A site that mixes polar amides with exposed hydrophobic side chains poses a double problem: a binder must cover the greasy parts while replacing the hydrogen bonds that the polar parts make with water. Here the site belongs to a putative phage protein from Lauvirus lau218, and the binder is an antibody Fv. All structures and outcomes below are model predictions, untested by experiment.

Target: MTKTILKSNVVSFLENQKNNFTLNFFKKNGERRSIFANFNTPYLSIGSLANPHIIVNSIIDDGIRSVNVNTIDTFSIGNTAYRVI

Starting binder: VH: QVQLVQSGAEVKKPGASVKVSCRASGYTFTDTVASWVRQAPGQGLEWMGWIIADLELADYSQKLQGRVTMTTDTSTNTVYMELRTLQSDDTAVYYCARHSIKKKKKKDDYGLKVWGQGTTVTVSS VL: DVVMTQSPLSLPVTLGQPASISCRSSQSVLNAQGNNWLNWFQQGPGQSPRRLIYKASNRSSGVPDRFSGSGSGTDFTLKISRVEAEDVGVYYCMQLLKSPWTFGGGTKVEIK

Here is the predicted structure of the unmutated complex.
């Protein structure tokens, strides 16, 4: 099942999830990356309004990872996929 | 074993700035977080902020926002904390602390595991 | 800001007897994943702080098993089952869920 979500709601939605999620986003170099992650970290979203970041616990990377919120195009939780609009 | 070695004691006048260094040995700051915590004489601990060393992303205590800057130098494995516009109530011991995140072993071990020896900053007129 | 309140402020103890320190937060420190982001530290006289407990109940490496942490949400306890001379110092709880991260006011443990 695929749903849509406004970009402005992505962080608040993900921060409230108990389950791990898959994030798909773009790196600075334009490469699309997929990670499996959760918010089981003590770090909060940081950065400028133009370049906001979230800090997630990346299971794939075995550690924390910073993700530019503006580059997240899709994510999924369980059987539900979300497209960021 | 990781050790955090801080720069030496500083004596400053009100209005000056101080920059304290914290160098890690045994490990790098890559993919780790450093926090700064201070302790005024006879008082408790106060968190100042954290920085992710290799990303230069930081979060500062709102109380200190605008006066504090944390930076890194990855070539020397060092984190810096600069506090500007010093006042007498900034007199304290300043500690750096590393969060225990190990890349090769999964550990749910977050928050200020390894501490530096402290740097005394005295602000007096 | 999340206010962390410790009690007692001063705790004189007899060697070999148990000790208990309370920490209460003004807001829950339990995250969506079920982890309590509450750490405990000990600071001996003239020393840097040392982390004892992370995430409410997990002992840090090298911490003796006489130290234990418990509690959830807003109410937390650090226990020392049998106090030893090296346990003197000031104990702090700290929440790491909400910025700014905040410490309790401290509990001074001394041998009477």
């Amino acid at each position: 099942m695929t749903k849509t979500i406004l970009k402005s709601n992505v962080v608040s939605f993900l921060e409230n999830q108990k389950n791990n999620f898959t994030l798909n986003f773009f790196k600075k170099n334009g490469e699309r990356r997929s990670i499996f992650a959760n918010f089981n970290t003590p770090y909060l979203s940081i950065g400028s309004l133009a370049n906001p970041h979230i800090i997630v616990n990346s299971i794939i990377d075995d550690g924390i990872r910073s993700v530019n919120v503006n580059t997240i195009d899709t994510f999924s939780i369980g059987n539900t996929a979300y497209r960021v609009i | 074993q990781v050790q955090l070695v801080q720069s030496g004691a500083e004596v400053k006048k009100p209005g000056a700035s101080v920059k304290v260094s914290c160098r890690a040995s045994g490990y790098t700051f890559t993919d780790t977080v450093a926090s700064w915590v201070r302790q005024a004489p006879g008082q408790g601990l106060e968190w100042m902020g954290w920085i992710i060393a290799d990303l230069e992303l930081a979060d500062y205590s709102q109380k200190l926002q605008g006066r504090v800057t944390m930076t890194t130098d990855t070539s020397t494995n060092t984190v810096y904390m600069e506090l500007r516009t010093l006042q007498s109530d900034d007199t304290a011991v300043y500690y750096c602390a590393r969060h225990s995140i190990k890349k090769k072993k999964k550990k749910d071990d977050y928050g200020l595991k390894v501490w530096g020896q402290g740097t005394t900053v005295t602000v007096s007129s | 800001d999340v206010v962390m309140t410790q009690s007692p402020l001063s705790l004189p103890v007899t060697l070999g007897q148990p000790a208990s320190i309370s920490c209460r937060s003004s807001q829950s420190v339990l995250n969506a994943q079920g982890n309590n982001w509450l750490n405990w530290f000990q600071q001996g006289p003239g020393q840097s702080p040392r982390r004892l407990i992370y995430k409410a109940s997990n002992r840090s490496s090298g911490v003796p098993d006489r130290f234990s942490g418990s509690g959830s949400g807003t109410d937390f306890t650090l226990k020392i089952s049998r106090v030893e001379a090296e346990d003197v110092g000031v104990y702090y709880c700290m929440q790491l869920l909400k910025s700014p991260w905040t410490f309790g006011g401290g509990t001074k443990v001394e041998i009477k």

Numbering runs sequentially along each chain. Binder residues are marked heavy or light; all others belong to the target. Each variant is compared with the parent sequence, the best design up to that point.

## Variant 1: heavy Trp50

If you try heavy W50F, what outcome for binding would you anticipate?

Result: Essentially no predicted change. Phenylalanine rests against Tyr43 and Ile46 just as tryptophan does, and heavy Ile52 now reaches Ile46 too. The larger ring seems unnecessary. The starting design remains the parent.

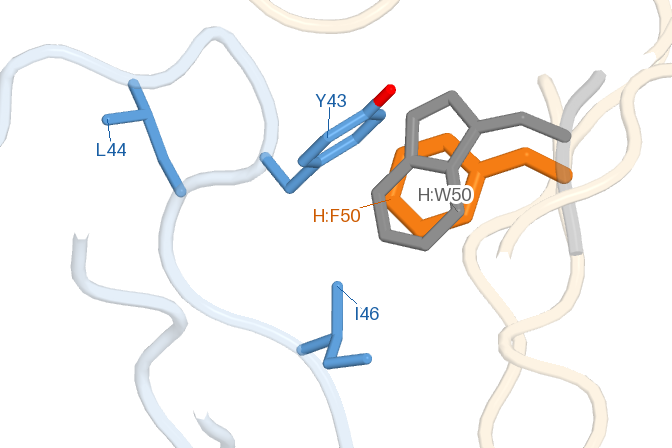
Heavy W50F near Tyr43, Leu44 and Ile46, with the old side chain gray, the new one orange and target residues blue. Each close-up shows one of several predicted models, with close polar atoms joined by dashes; the text counts only contacts that most of the models share.

## Variant 2: heavy Trp50 and Asp59, light Leu96

With heavy W50S, heavy D59T and light L96N, is the binder expected to become less sticky?

Result: No, it is predicted to be about equally sticky. Heavy Ser50 gives up the contacts with Tyr43 and Ile46, while heavy Thr59 still meets Ile46 and light Asn96 still meets Pro42. These positions appear tolerant, although opposing effects could cancel. The parent stands.

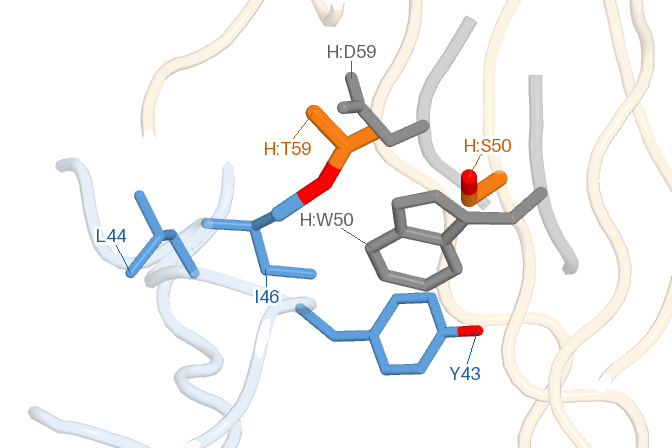
Heavy W50S and D59T beside Tyr43, Leu44 and Ile46.

## Variant 3: heavy Ile52, light Asn31 and Trp37

Do heavy I52R, light N31R and light W37E together reduce the binder's hold?

Result: Yes, the predicted hold is greatly reduced. In the parent, heavy Ile52 lies against Ile55 and Ile64, light Asn31 hydrogen-bonds to Asn40, and light Trp37 covers Asn40, Thr41 and Pro42. The variant cannot be placed reliably on the target. Putting charges on these uncharged surfaces is plausibly costly, but this variant cannot apportion the blame. All three are discarded.

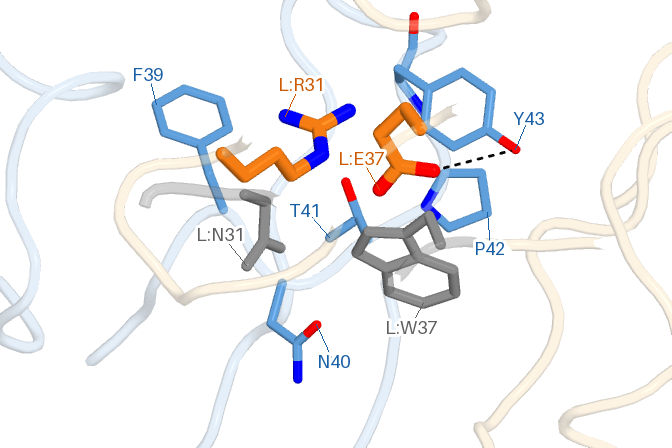
Light N31R and W37E beside the target stretch from Phe39 to Tyr43.

## Variant 4: light Lys55

What would you anticipate for binding from light K55T?

Result: Essentially no computed change. This CDR-L2 lysine only grazes Asn40, and the shorter threonine makes no lasting contact, so there is probably little to lose. The parent keeps its lysine.

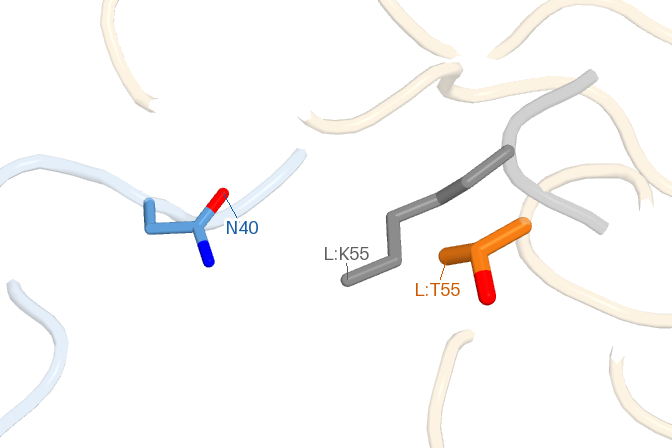
Light K55T near Asn40.

## Variant 5: light Ala32

Does light A32E make the binder less sticky toward the target?

Result: Yes, less sticky in the model. Alanine, in CDR-L1, sits against Asn16 at the end of a helix. With glutamate no dependable pose emerges, so the cause is uncertain; the cost of burying a carboxylate, or repulsion from nearby Glu15, may contribute. Alanine stays.

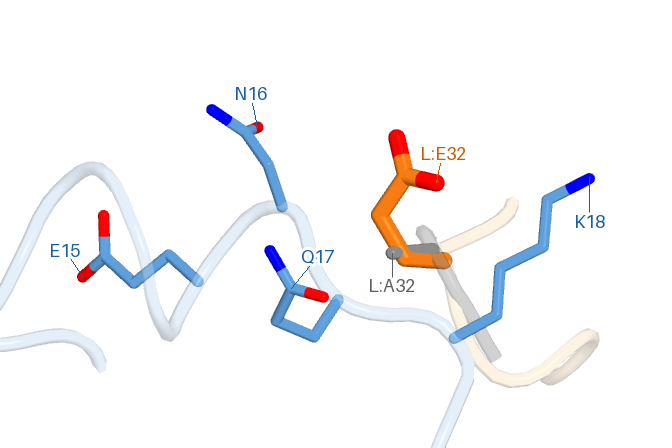
Light A32E beside Glu15, Asn16, Gln17 and Lys18.

## Variant 6: heavy His99

Does heavy H99D weaken the hold on the target?

Result: No, the predicted hold becomes firmer. Both residues touch Tyr43 and hydrogen-bond to it from CDR-H3, but a carboxylate may be the better acceptor for the tyrosine hydroxyl.

The pose also shifts. Heavy Asp108 gains a hydrogen bond to Asn40, heavy Tyr110 meets Tyr43, and heavy Leu57 reaches Ile55. Meanwhile light Ala32 leaves Asn16, and light Gln33 loses its bond to the Gln17 backbone. The benefit may lie partly in this rearrangement. This variant becomes the parent sequence.

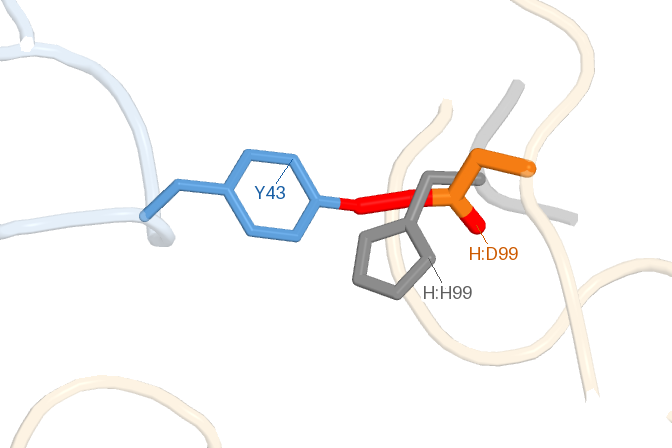
Heavy H99D beside Tyr43.

## Variant 7: heavy Tyr110

If you try heavy Y110G, how would you expect binding to respond?

Result: Predicted binding is essentially unchanged. Glycine gives up the ring's contacts with Pro42 and Tyr43, and the bond from heavy Asp108 to Asn40 disappears. Light Gln33 regains the Gln17 backbone, which may compensate. A visible contact is not always a necessary one. The parent is retained.

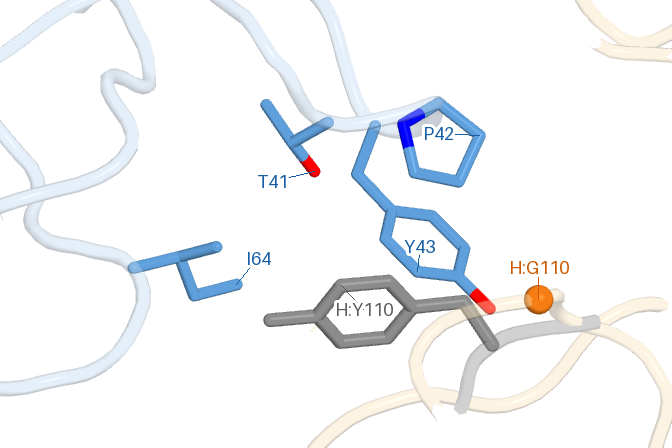
Heavy Y110G near Thr41, Pro42, Tyr43 and Ile64.

## Variant 8: heavy Asp99, light Ala32 and Leu96

With heavy D99W, light A32G and light L96R, does the binder become less sticky?

Result: Yes, it is predicted to be less sticky. Heavy Trp99 still hydrogen-bonds to Tyr43 and light Arg96 still touches Pro42, but light Gly32 only brushes Lys18, where alanine packs. Heavy Ile52 loses Ile55, heavy Asp108 loses Asn40, and heavy Tyr110 loses Pro42. New contacts from heavy Trp50 to Ile46 and light Gln33 to the Lys18 backbone apparently fall short. No single replacement can be blamed, and none is kept.

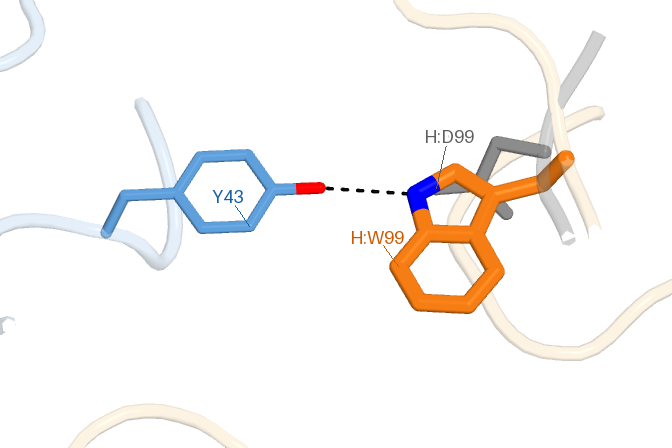
Heavy D99W beside Tyr43.

## Variant 9: light Ala32

Does light A32L reduce how well the binder holds on?

Result: No, the modelled hold becomes firmer. Alanine reaches only Lys18 in this parent, whereas leucine spreads across Asn16, Gln17 and Lys18. Polar residues have nonpolar methylene groups too, and leucine probably covers these without burying a charge of its own. It joins heavy Asp99 in the parent sequence.

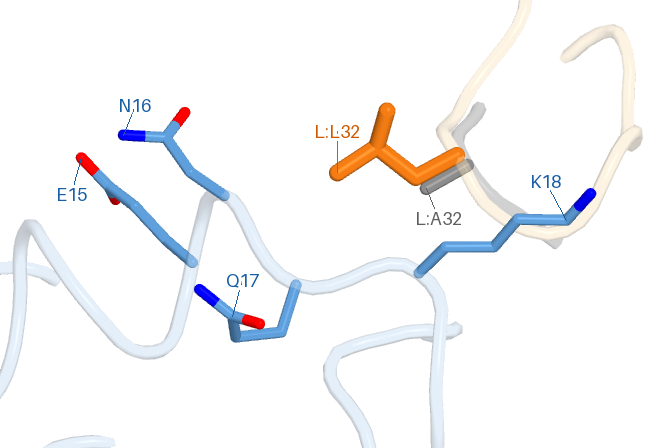
Light A32L beside Glu15, Asn16, Gln17 and Lys18.

## Variant 10: light Trp37

What outcome would you anticipate from light W37L?

Result: A decline in predicted binding. The broad indole lies across Asn40, Thr41 and Pro42, while leucine just skims the last two. Heavy Tyr110 gains a bond to the Asn40 backbone, but heavy Asp108 loses its bond to that residue. Hydrophobicity alone seems insufficient without the ring's size and flatness. Tryptophan stays.

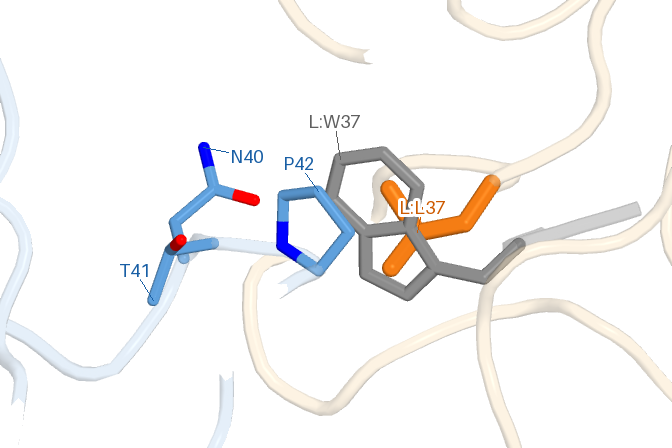
Light W37L beside Asn40, Thr41 and Pro42.

## Variant 11: light Leu32

Is the binder less sticky with light L32S?

Result: Yes, its computed stickiness falls. Serine makes only glancing contact with Glu15, Gln17 and Lys18, in place of leucine's packing over Asn16 to Lys18. Light Gln33 gains a bond to the Lys18 backbone, yet the lost nonpolar cover seems to matter more. The parent keeps leucine.

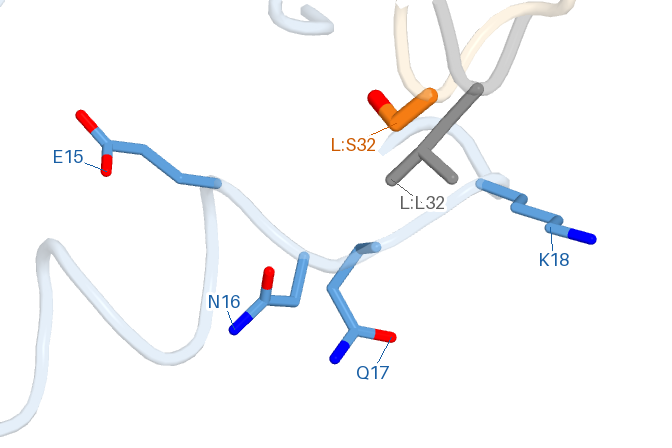
Light L32S beside Glu15, Asn16, Gln17 and Lys18.

## Variant 12: heavy Asp99

Does heavy D99H loosen the binder's hold?

Result: Yes, the predicted hold is reduced. Histidine still hydrogen-bonds to Tyr43 but no longer packs against it. Heavy Asp108 also loses Asn40, and light Leu96 loses Pro42. Aspartate has now outperformed histidine in two backgrounds, perhaps because it seats the neighboring residues better, and it is retained.

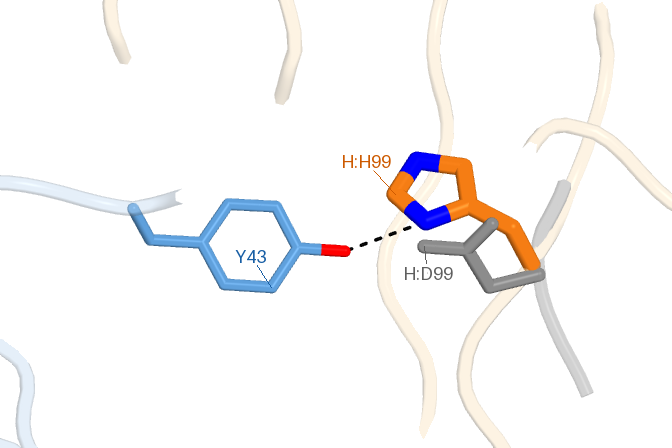
Heavy D99H beside Tyr43.

## Variant 13: light Asn31

If you try light N31R on its own, what would you anticipate?

Result: A large decline in predicted binding. Asparagine hydrogen-bonds to Asn40; arginine instead lies against it and bonds to the backbone of Phe39 and Thr41. Light Trp37 gains a bond to Asn40, but heavy Asp108 and light Gln33 lose that residue, and light Leu32 loses Asn16.

Despite its new hydrogen bonds, the long, charged side chain probably crowds a spot suited to a small amide. It may also account for some of the loss in variant 3. The parent is unchanged.

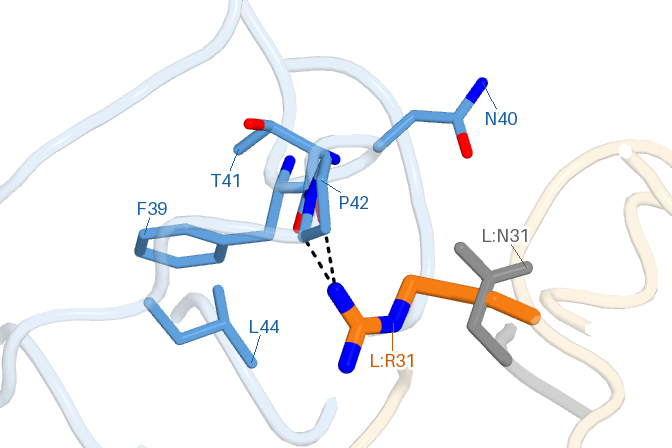
Light N31R near Phe39, Asn40, Thr41, Pro42 and Leu44.

## Variant 14: heavy Val33 and Ile52, light Leu32

With heavy V33P, heavy I52L and light L32A, does the binder become less sticky?

Result: No, it is about equally sticky in the model. Light Ala32 trades leucine's packing for faint contact with Glu15, Gln17 and Lys18. However, heavy Pro33 keeps Tyr43 and adds Ile64, and heavy Leu52 keeps Ile55. Heavy Trp50, Leu55 and Leu57 pick up Ile55, His53 and Ser45, respectively. Since leucine beats alanine in variant 9, heavy-chain gains may be offsetting a light-chain loss. The parent stands.

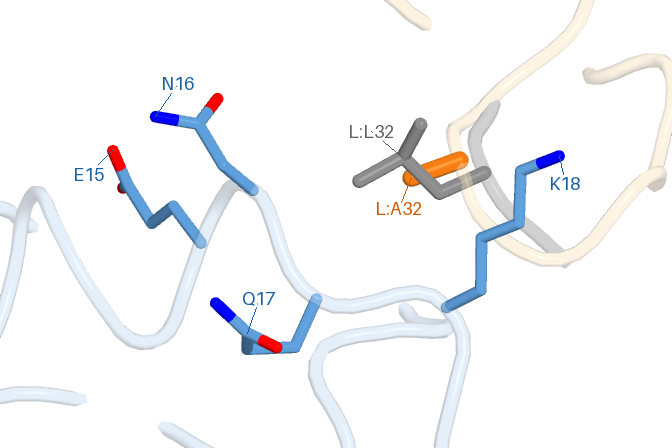
Light L32A beside Glu15, Asn16, Gln17 and Lys18.

## Variant 15: heavy Lys103 and Asp108, light Asn35

Do heavy K103Y, heavy D108Y and light N35Y reduce the hold on the target?

Result: No, the hold is predicted to become firmer. Heavy Lys103 has no stable contact, whereas Tyr103 hydrogen-bonds to Asn57, lies against Asn57, Asp62 and Gly63, and pairs backbone to backbone with Asp62. Heavy Lys102 also bonds to the Asp61 backbone, and heavy Trp50 reaches Ile55.

The other replacements both surrender hydrogen bonds to Asn40: light Tyr35 packs against it instead, and heavy Tyr108 only grazes it and Asn57. Light Trp37 loses Thr41. Anchoring CDR-H3 along a target strand is a plausible source of the gain, but no variant separates the three replacements. All are carried forward.

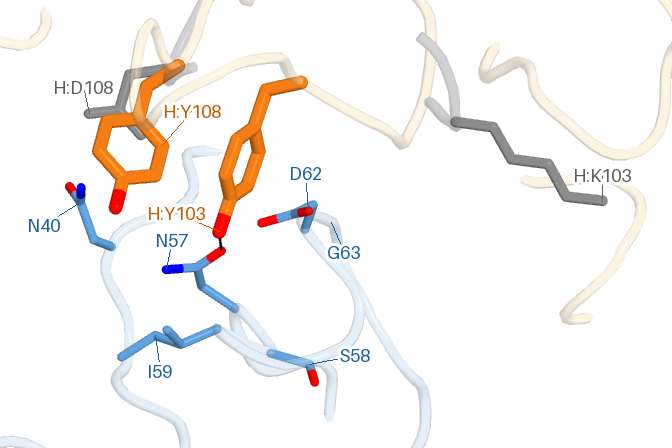
Heavy K103Y and D108Y near Asn40, Asn57, Ser58, Ile59, Asp62 and Gly63, with the old binder laid onto the new pose.

## The resulting design

Variant 15 is the best overall, carrying heavy H99D, K103Y and D108Y with light A32L and N35Y. Its predicted binding is far better than the starting design's, although the modelled interface is only moderately certain.

Final binder: VH: QVQLVQSGAEVKKPGASVKVSCRASGYTFTDTVASWVRQAPGQGLEWMGWIIADLELADYSQKLQGRVTMTTDTSTNTVYMELRTLQSDDTAVYYCARDSIKYKKKKYDYGLKVWGQGTTVTVSS VL: DVVMTQSPLSLPVTLGQPASISCRSSQSVLNLQGYNWLNWFQQGPGQSPRRLIYKASNRSSGVPDRFSGSGSGTDFTLKISRVEAEDVGVYYCMQLLKSPWTFGGGTKVEIK

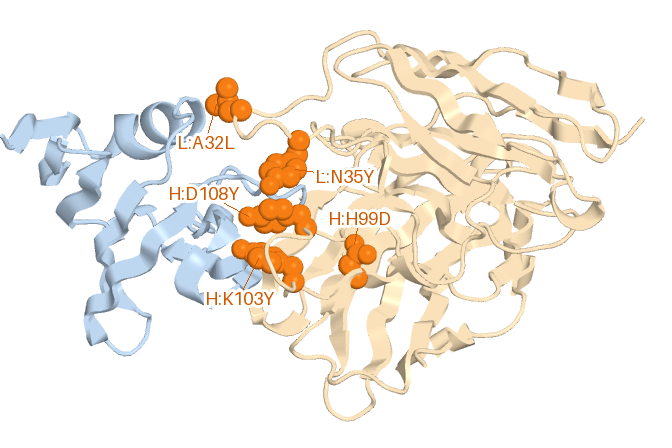
The whole final complex, with the target pale blue, the binder pale orange and side chains that differ from the start as orange spheres.

## What this target wants

The predictions favor a close fit around the loop from Asn40 to Tyr43: a small amide at light 31 to bond with Asn40, a broad aromatic ring at light 37 over Asn40 and Pro42, and aspartate at heavy 99 facing Tyr43. On one flank, they favor leucine at light 32 against Asn16 to Lys18. On the other, the final model has hydrophobic heavy residues 50, 52 and 57 on Ile55, while heavy Ile101, Lys102 and Tyr103 bond to the backbone between Asp61 and Ile64. The tyrosines at heavy 103, heavy 108 and light 35 are supported only as a set.

Heavy 50, heavy 110 and light 55 appear forgiving. The predictions argue against arginine at light 31, glutamate or serine at light 32, shrinking light 37 to leucine, and histidine at heavy 99. Throughout, they favor side chains that fit without displacing their neighbors over those that merely add hydrogen bonds.